# Sixteen Variants of a Minibinder Against a PaaI Family Thioesterase

The target was a PaaI family thioesterase from an Alphaproteobacteria bacterium, possibly a single domain of it, and the binder was a minibinder of 63 residues.

Target sequence: MSVFEGADFFAFATRFVEAIPHVKELGISVVTAAPGTAVIKLPYREDLIGNPDTGVLHGGVITTLIDTVCGFAAFSDVGDGFALATLDLRIDYLKPATPKLDLLAEGHTYKITKNIVFVRATAYHSDPQDPIANCVCTFMRGTKGVEFVNSASKMNSQS

Starting binder, the first parent sequence: QNPRELFISFGYFVMQGRPPSKVREIKRAVESLERLKDSGEEDEEEFYRLMRRLFAAVDRLLQ

Folding the sequences together gives this model.
Amino acid sequence: MSVFEGADFFAFATRFVEAIPHVKELGISVVTAAPGTAVIKLPYREDLIGNPDTGVLHGGVITTLIDTVCGFAAFSDVGDGFALATLDLRIDYLKPATPKLDLLAEGHTYKITKNIVFVRATAYHSDPQDPIANCVCTFMRGTKGVEFVNSASKMNSQS
Amino acid sequence: QNPRELFISFGYFVMQGRPPSKVREIKRAVESLERLKDSGEEDEEEFYRLMRRLFAAVDRLLQ
């Protein structure tokens, strides 16, 4: 029985998400978590509406949700004390999110090499086979833990 | 994969970008986890104690 998979790993994942102030302010929570994978949730909130006539969420909120789940998946799978920096984040927005519905994102680390971590994610309401967005993300494996925050919050401004 | 390294990394992740005075407890917990990892000892009870100290310190920072 692995002590670090059930409730303890979920508690770690929750603290990871809450430690990112703008993610915490959005109310993003963890649904499931295990090494290299998670499902996280953004509750629908009227103050996050990008278009008040339709109720459609601001697109940046979906991007933040995906970035968060990808960062956690990479961080939790590597687990070796090395920093991660986002190299590339590609999101295909397939359709707008439906108003009044919570939004989920599921991320999976699917390959780790010496220098690079590869993560795949989807955003959806109820069925991951009916996605709102698909994502592929890559992270560079650094040499120190000090650089993790740099990759999670700053990559859009650096490109 | 290695829980000790994961939680050390997590401590650094939380501390980054914050004033040193606000993360002192987290830093101490990380240093203790580092000493345990560097010792090579497989003391699971001590690891759990240090992990819970780290989590409590993070909780106090975040309220």

Every structure and every binding outcome here was computed by a prediction model; nothing was measured, so each is best heard as a reasonable guess.

## 1. F55W

The first substitution exchanged one large aromatic residue for a larger one. F55 sat on the binder's helix 3, packed against the target's F12 and R15.

According to the prediction, the F55W variant bound the target worse than the parent sequence, so F55 stayed.

W55 kept both of those contacts and added the target's A11. Elsewhere, the binder's F7 lost its packing on F12, and Y48 lost its packing on V3. The likely reason is size: the bulkier ring may have fitted only at its neighbors' expense.

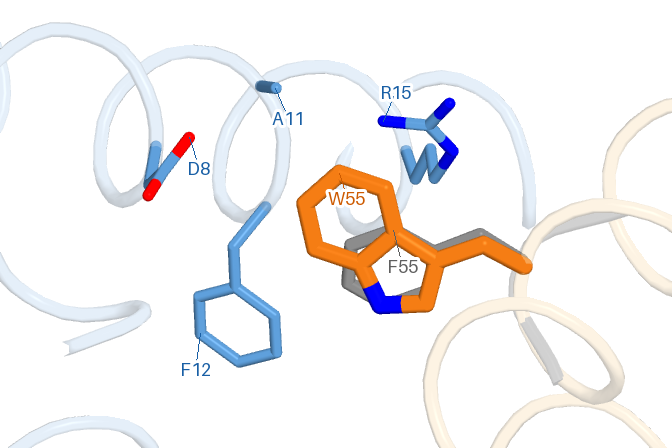
Close-up of F55W with the target's D8, A11, F12 and R15; the old side chain is gray, the new one orange and the target's residues blue. These views use one predicted model apiece and draw its polar contacts as dashes; the discussion ignores those that don't recur across predictions.

## 2. Y48E

Y48, also on helix 3, packed on the target's V3. Its side chain hydrogen-bonded to the backbone of V3 and to D8. The substitution replaced this aromatic residue with an acid.

With Y48E applied, binding was predicted to stay flat. The parent sequence was kept.

E48 still packed on V3, but both hydrogen bonds were gone. Meanwhile the binder's L6 picked up packing on the target's F4, and M51 on V3. Those new nonpolar contacts may have offset the loss.

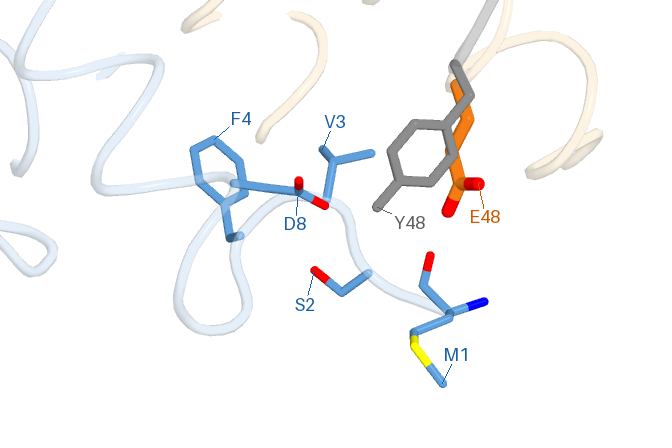
Close-up of Y48E with the target's M1, S2, V3, F4 and D8.

## 3. L6M, F7Y and F13Y

Three substitutions on helix 1 came together. L6 packed on the target's F12, F75, S76 and G79, and its backbone hydrogen-bonded with that of G79. F7 packed on F12. F13 packed on F16, I20 and F75.

The predicted call: this trio greatly reduces binding. None of the three was carried forward.

The model could not place the new side chains with any confidence, so there were no new contacts to interpret. Two of the changes put a hydroxyl on a ring in nonpolar surroundings, which may have been costly, but the trio cannot be divided into separate effects.

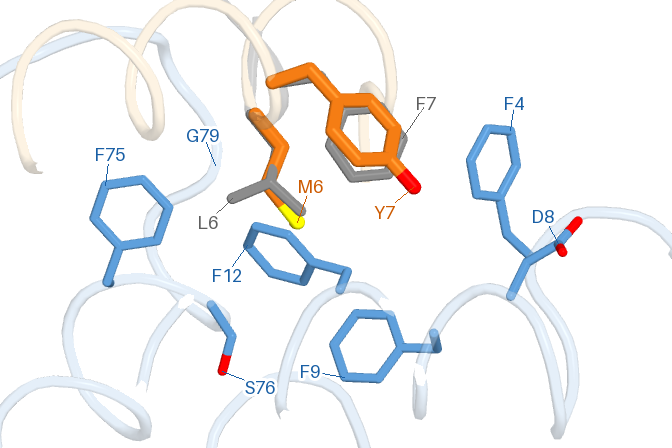
Close-up of L6M and F7Y with the target's F4, D8, F9, F12, F75, S76 and G79.

## 4. E5L

E5 lay on helix 1, at the margin of the interface, making only slight contact with the target's G79 and D80. The substitution exchanged its charge for a nonpolar side chain.

Edited by E5L, the binder was predicted to bind the target just as strongly as before. E5 was retained.

L5 packed on D80, while L6 gained packing on F4 and M51 on V3. A nonpolar side chain beside an acidic residue is no natural partnership, which may be why the extra contact brought no predicted benefit.

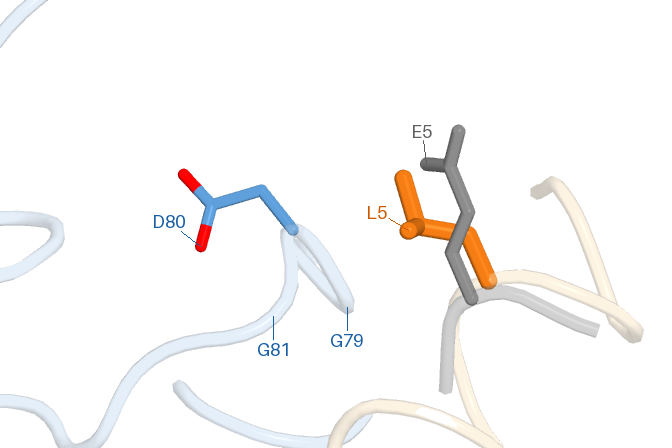
Close-up of E5L with the target's G79, D80 and G81.

## 5. R18K

R18 sat in a binder loop, where its side chain hydrogen-bonded to the backbone of the target's A19. Lysine kept the positive charge but changed the group carrying it.

The binder carrying R18K was predicted to match the parent sequence in binding the target, and R18 stayed in place.

K18 held no lasting contact with the target, though the binder's Q1 now packed on D77. The hydrogen bond to A19 was apparently worth little in the prediction, perhaps because it was a single polar contact in a loop.

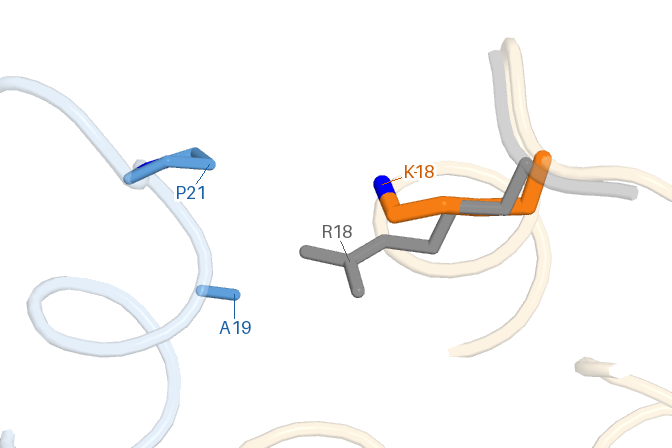
Close-up of R18K with the target's A19 and P21.

## 6. E5S, F10Y and L62I

This variant spread three substitutions over two helices. E5 only grazed the target's G79 and D80. F10, on helix 1, packed on F12, R15, F16 and F75. L62, on helix 3, packed on E18 and A19, and its backbone hydrogen-bonded to K24.

According to the prediction, the triple variant bound the target far worse than the parent sequence, which remained unchanged.

Again, the model gave no trustworthy placement for the new side chains. The hydroxyl added at position 10 would have met a largely aromatic surface, a plausible difficulty, but the three changes were never separated.

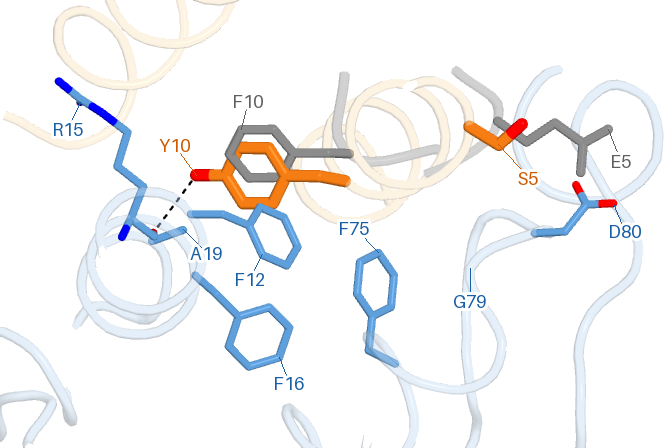
Close-up of F10Y and E5S with the target's F12, R15, F16, A19, F75, G79 and D80.

## 7. Y48I

Position 48 came up again. Y48 still had its packing on the target's V3 and its hydrogen bonds to the V3 backbone and to D8. Isoleucine was nonpolar and could make neither hydrogen bond through its side chain.

With Y48I applied, binding was predicted to go up. I48 was carried forward into a new parent sequence.

The new side chain made only light contact with V3, so the contacts did not explain the gain. Together with Y48E, the result suggested that the tyrosine's hydrogen bonds were dispensable in the model.

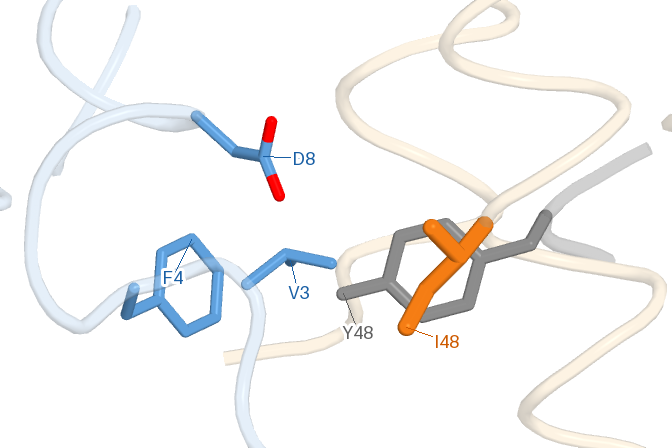
Close-up of Y48I with the target's V3, F4 and D8.

## 8. L6Y, E44M and D59Q

In the I48 parent, L6 packed on the target's F4, F12, F75 and G79. E44, on helix 3, lay close to S2 and V3 without real packing. D59, further along that helix, formed a salt bridge with R15. All three were substituted at once.

The predicted call: a large loss of binding. The parent sequence went on unaltered.

No reliable pose emerged for the three new residues. Glutamine carries no charge, so D59Q removed any chance of the salt bridge with R15. How much that mattered, next to the other two changes, could not be told.

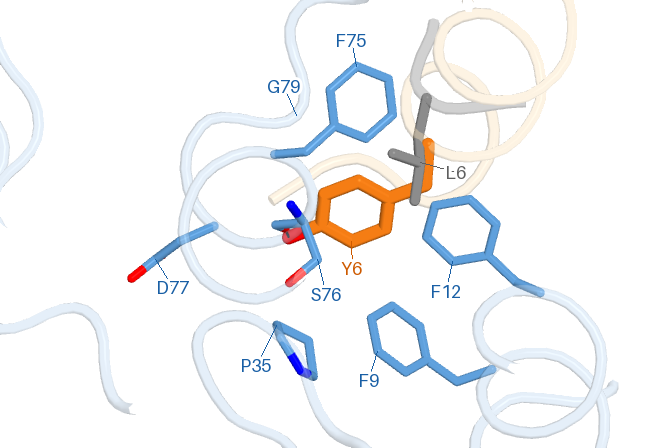
Close-up of L6Y with the target's F9, F12, P35, F75, S76, D77 and G79.

## 9. F7L

F7, on helix 1, packed on the target's V3 and F12 in the current parent. The substitution kept the position nonpolar but replaced the aromatic ring with a smaller, branched side chain.

Edited by F7L, the binder was predicted to bind the target more strongly. L7 joined I48 in the parent sequence.

L7 packed on the target's F4 instead of V3 and F12, while R18 lost its hydrogen bond to the backbone of A19. A smaller side chain may have suited this spot better, though the contact count alone would not have forecast a gain.

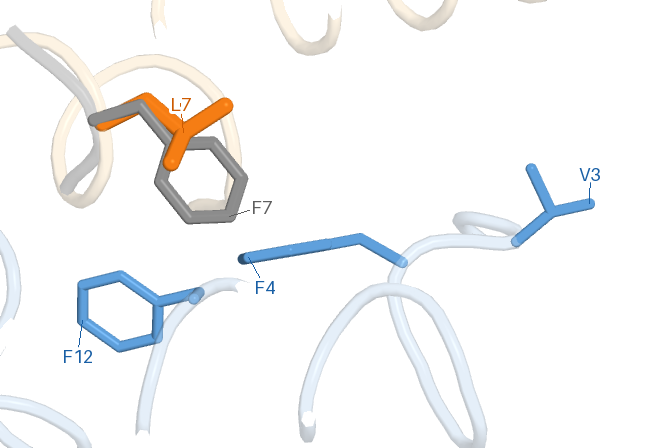
Close-up of F7L with the target's V3, F4 and F12.

## 10. F55Y

The next variant returned to position 55, where F55 now packed on the target's A11, F12 and R15. Tyrosine kept the ring and added one hydroxyl.

The binder carrying F55Y was predicted to fall far short of the parent sequence in binding the target. F55 was kept.

Y55 still packed on F12 and R15 but lost A11. After the tryptophan result, the simplest inference was that this site had little room for anything larger than phenylalanine. The lone lost contact did not account for so large a drop.

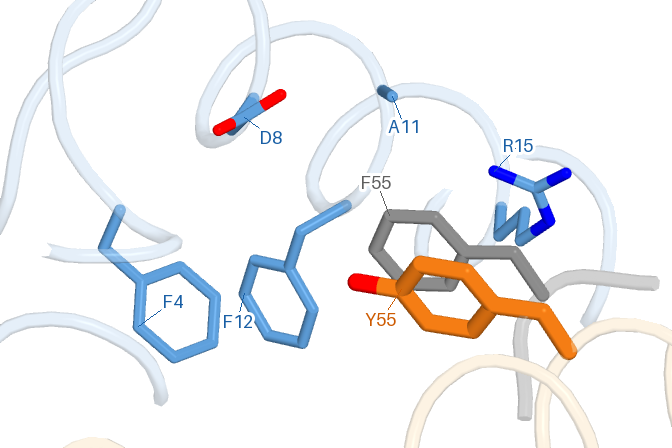
Close-up of F55Y with the target's F4, D8, A11, F12 and R15.

## 11. N2E

N2 sat in the loop leading into helix 1 and came only just within reach of the target's G79. The substitution put a negative charge there.

According to the prediction, the N2E variant bound the target better than the parent sequence, and E2 was carried forward.

E2 touched G79 no more than N2 had. The changes were elsewhere: R4 and F47 now packed on the target's M1, and E44 hydrogen-bonded to S2. An acidic residue just before a helix often steadies it, which may have helped indirectly, but the contacts showed no direct cause.

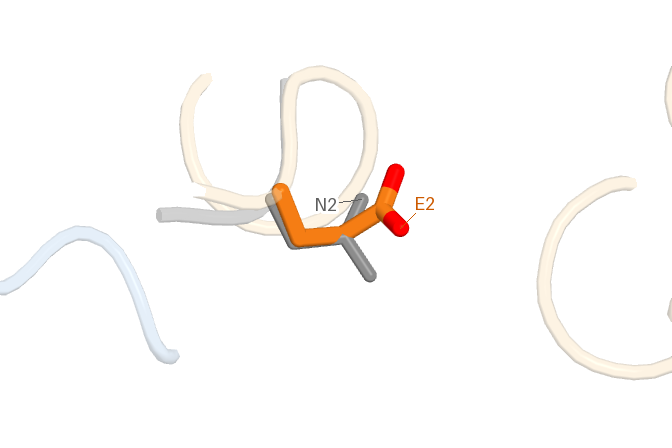
Close-up of N2E, with no target residue close enough to be drawn.

## 12. M51K

M51, on helix 3, packed on the target's F4 and D8. Lysine offered a long side chain too, but with a positive charge at its end, near an acidic target residue.

With M51K applied, binding was predicted to go down sharply. M51 stayed.

This was the instructive case, because K51 did form a salt bridge with D8, hydrogen-bonded to the backbone of V3 and still packed on F4. Yet R4 lost M1, E44 lost S2 and F47 lost F4. Placing a charge beside nonpolar F4 may have cost more than the new polar contacts returned.

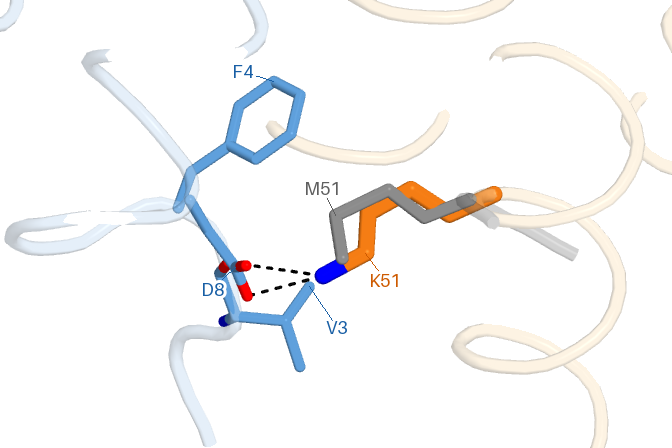
Close-up of M51K with the target's V3, F4 and D8.

## 13. L6Y

L6Y had appeared earlier in company; here it was alone. L6 packed on the target's F4, F12, F75, S76 and G79.

The predicted call: L6Y on its own greatly reduces binding. L6 remained in the parent sequence.

Y6 hydrogen-bonded to the backbone of S76 and kept F4, S76 and G79, but lost F12 and F75. Nearby, F10 and F13 also lost their packing on F75, and E5 its packing on D80. The larger, more polar side chain probably disturbed the nonpolar packing around it.

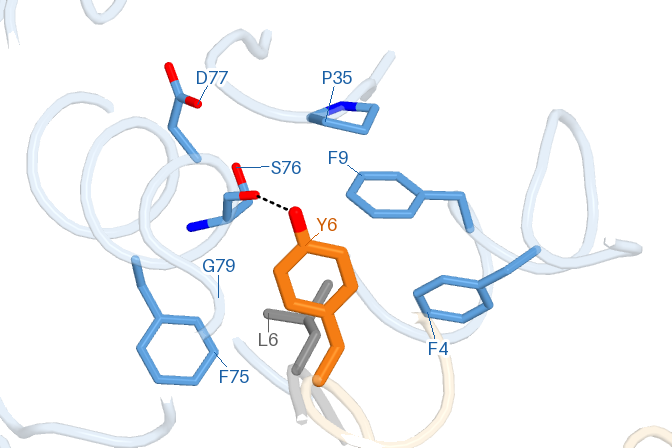
Close-up of L6Y with the target's F4, F9, P35, F75, S76, D77 and G79.

## 14. R4V

R4, near the start of helix 1, packed on the target's M1. Valine was shorter and uncharged.

Edited by R4V, the binder was predicted to bind the target just as strongly. The parent sequence kept R4.

V4 was too short to hold M1. E5 lost D80 and E44 lost its hydrogen bond to S2, while S9 gained one to the backbone of G79. These gains and losses may simply have balanced.

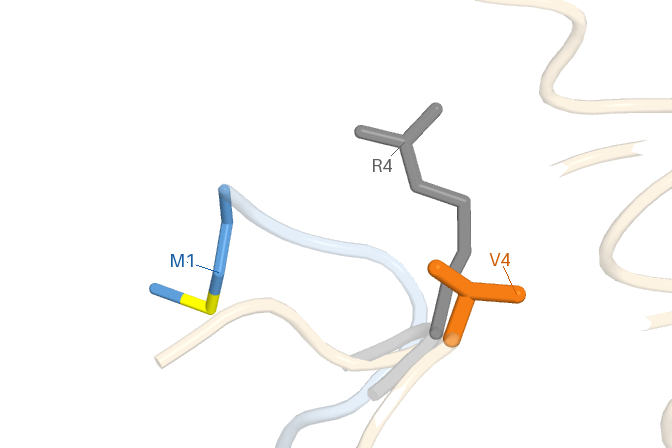
Close-up of R4V with the target's M1.

## 15. R18N, F47N and M51R

Three positions changed together. R18 lay near the target's Q158 and S159 with little contact. F47, on helix 3, packed on M1, V3 and F4. M51 packed on F4 and D8.

The binder carrying all three was predicted to perform far worse than the parent sequence against the target. All three were dropped.

The new side chains had no dependable placement. The variant replaced two nonpolar residues facing F4 with polar or charged ones, a plausible source of trouble, but the shares of blame stayed unknown.

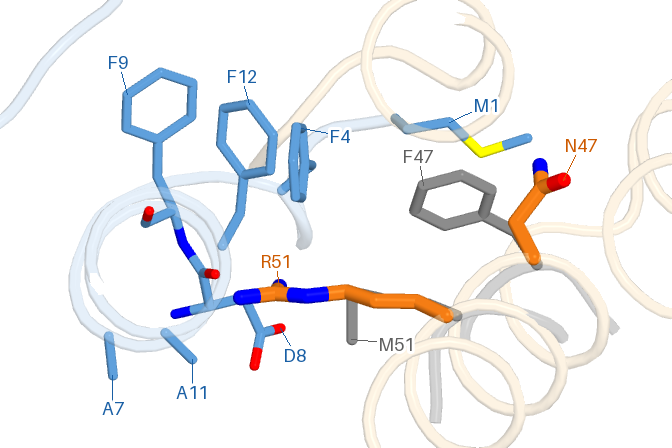
Close-up of M51R and F47N, with the variant laid onto the earlier design's pose, beside the target's M1, F4, A7, D8, F9, A11 and F12.

## 16. R4T, E44Q and I48T

This variant also combined three substitutions. R4 packed on the target's M1. E44 hydrogen-bonded to S2 and packed on V3. I48 packed on V3.

According to the prediction, the triple variant bound the target better than the parent sequence, and T4, Q44 and T48 were all carried forward.

Q44 packed on S2 and V3 and hydrogen-bonded to the V3 backbone. T4 only skimmed S2, and T48 held no steady contact. E42 gained packing on M1 and a hydrogen bond to its backbone, while F47 exchanged M1 for S2. Glutamine's uncharged polar group may have suited this edge, but the gain belonged to the set.

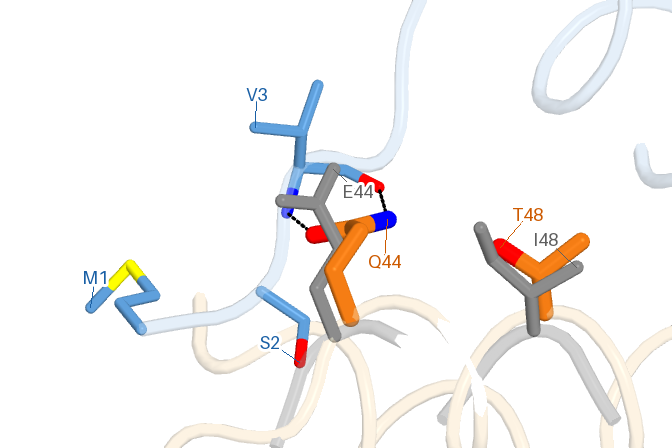
Close-up of E44Q and I48T with the target's M1, S2 and V3.

## The best design

That last variant was the overall best, predicted to bind far better than the starting binder. It differed from the start by N2E, R4T, F7L, E44Q and Y48T.

Final binder: QEPTELLISFGYFVMQGRPPSKVREIKRAVESLERLKDSGEEDQEEFTRLMRRLFAAVDRLLQ

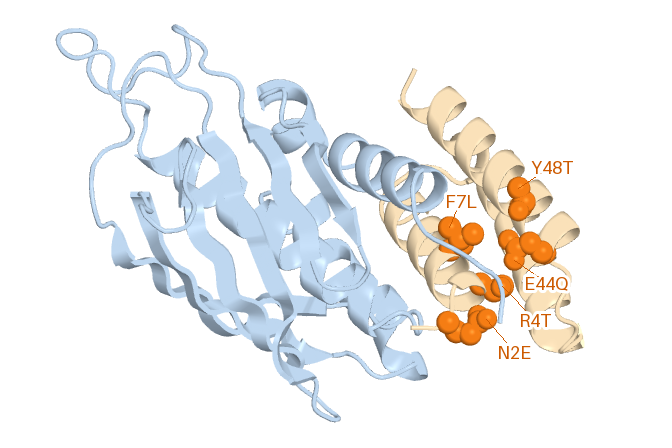
The whole final complex, with the target pale blue, the binder pale orange and the side chains that differ from the start shown as orange spheres.

## What this target wants from a binder

The predictions favored a nonpolar core. In the final model, L6, F10 and F13 on helix 1 and F55 on helix 3 covered a target surface built largely from F12, F16 and F75. Leucine suited position 6, where tyrosine alone was costly. Phenylalanine suited position 55, where both tyrosine and tryptophan lost ground. Keeping F10 and F13 looked prudent, though their tyrosine versions were tested only in company.

Around the target's F4, the predictions favored leucine at position 7 and uncharged methionine at 51; lysine there failed despite its salt bridge with D8. F47 also packed on F4, but its replacement was never tested alone. D59 paired sensibly with the target's R15, and L62 packed on E18 and A19, with the same caveat for both.

The edges were more forgiving. Positions 4, 5 and 18 each tolerated a single substitution with little predicted change, and an acid at position 2 helped. Position 48 did not need tyrosine's hydrogen bonds: glutamate held level and isoleucine improved on it, while threonine arrived within a favorable set. Glutamine at 44 came in that same set, so its own value stayed open.

What the predictions advised against was adding bulk or polarity to the tightly packed core, or trading nonpolar packing near F4 for a charge, even when the new side chain found a partner.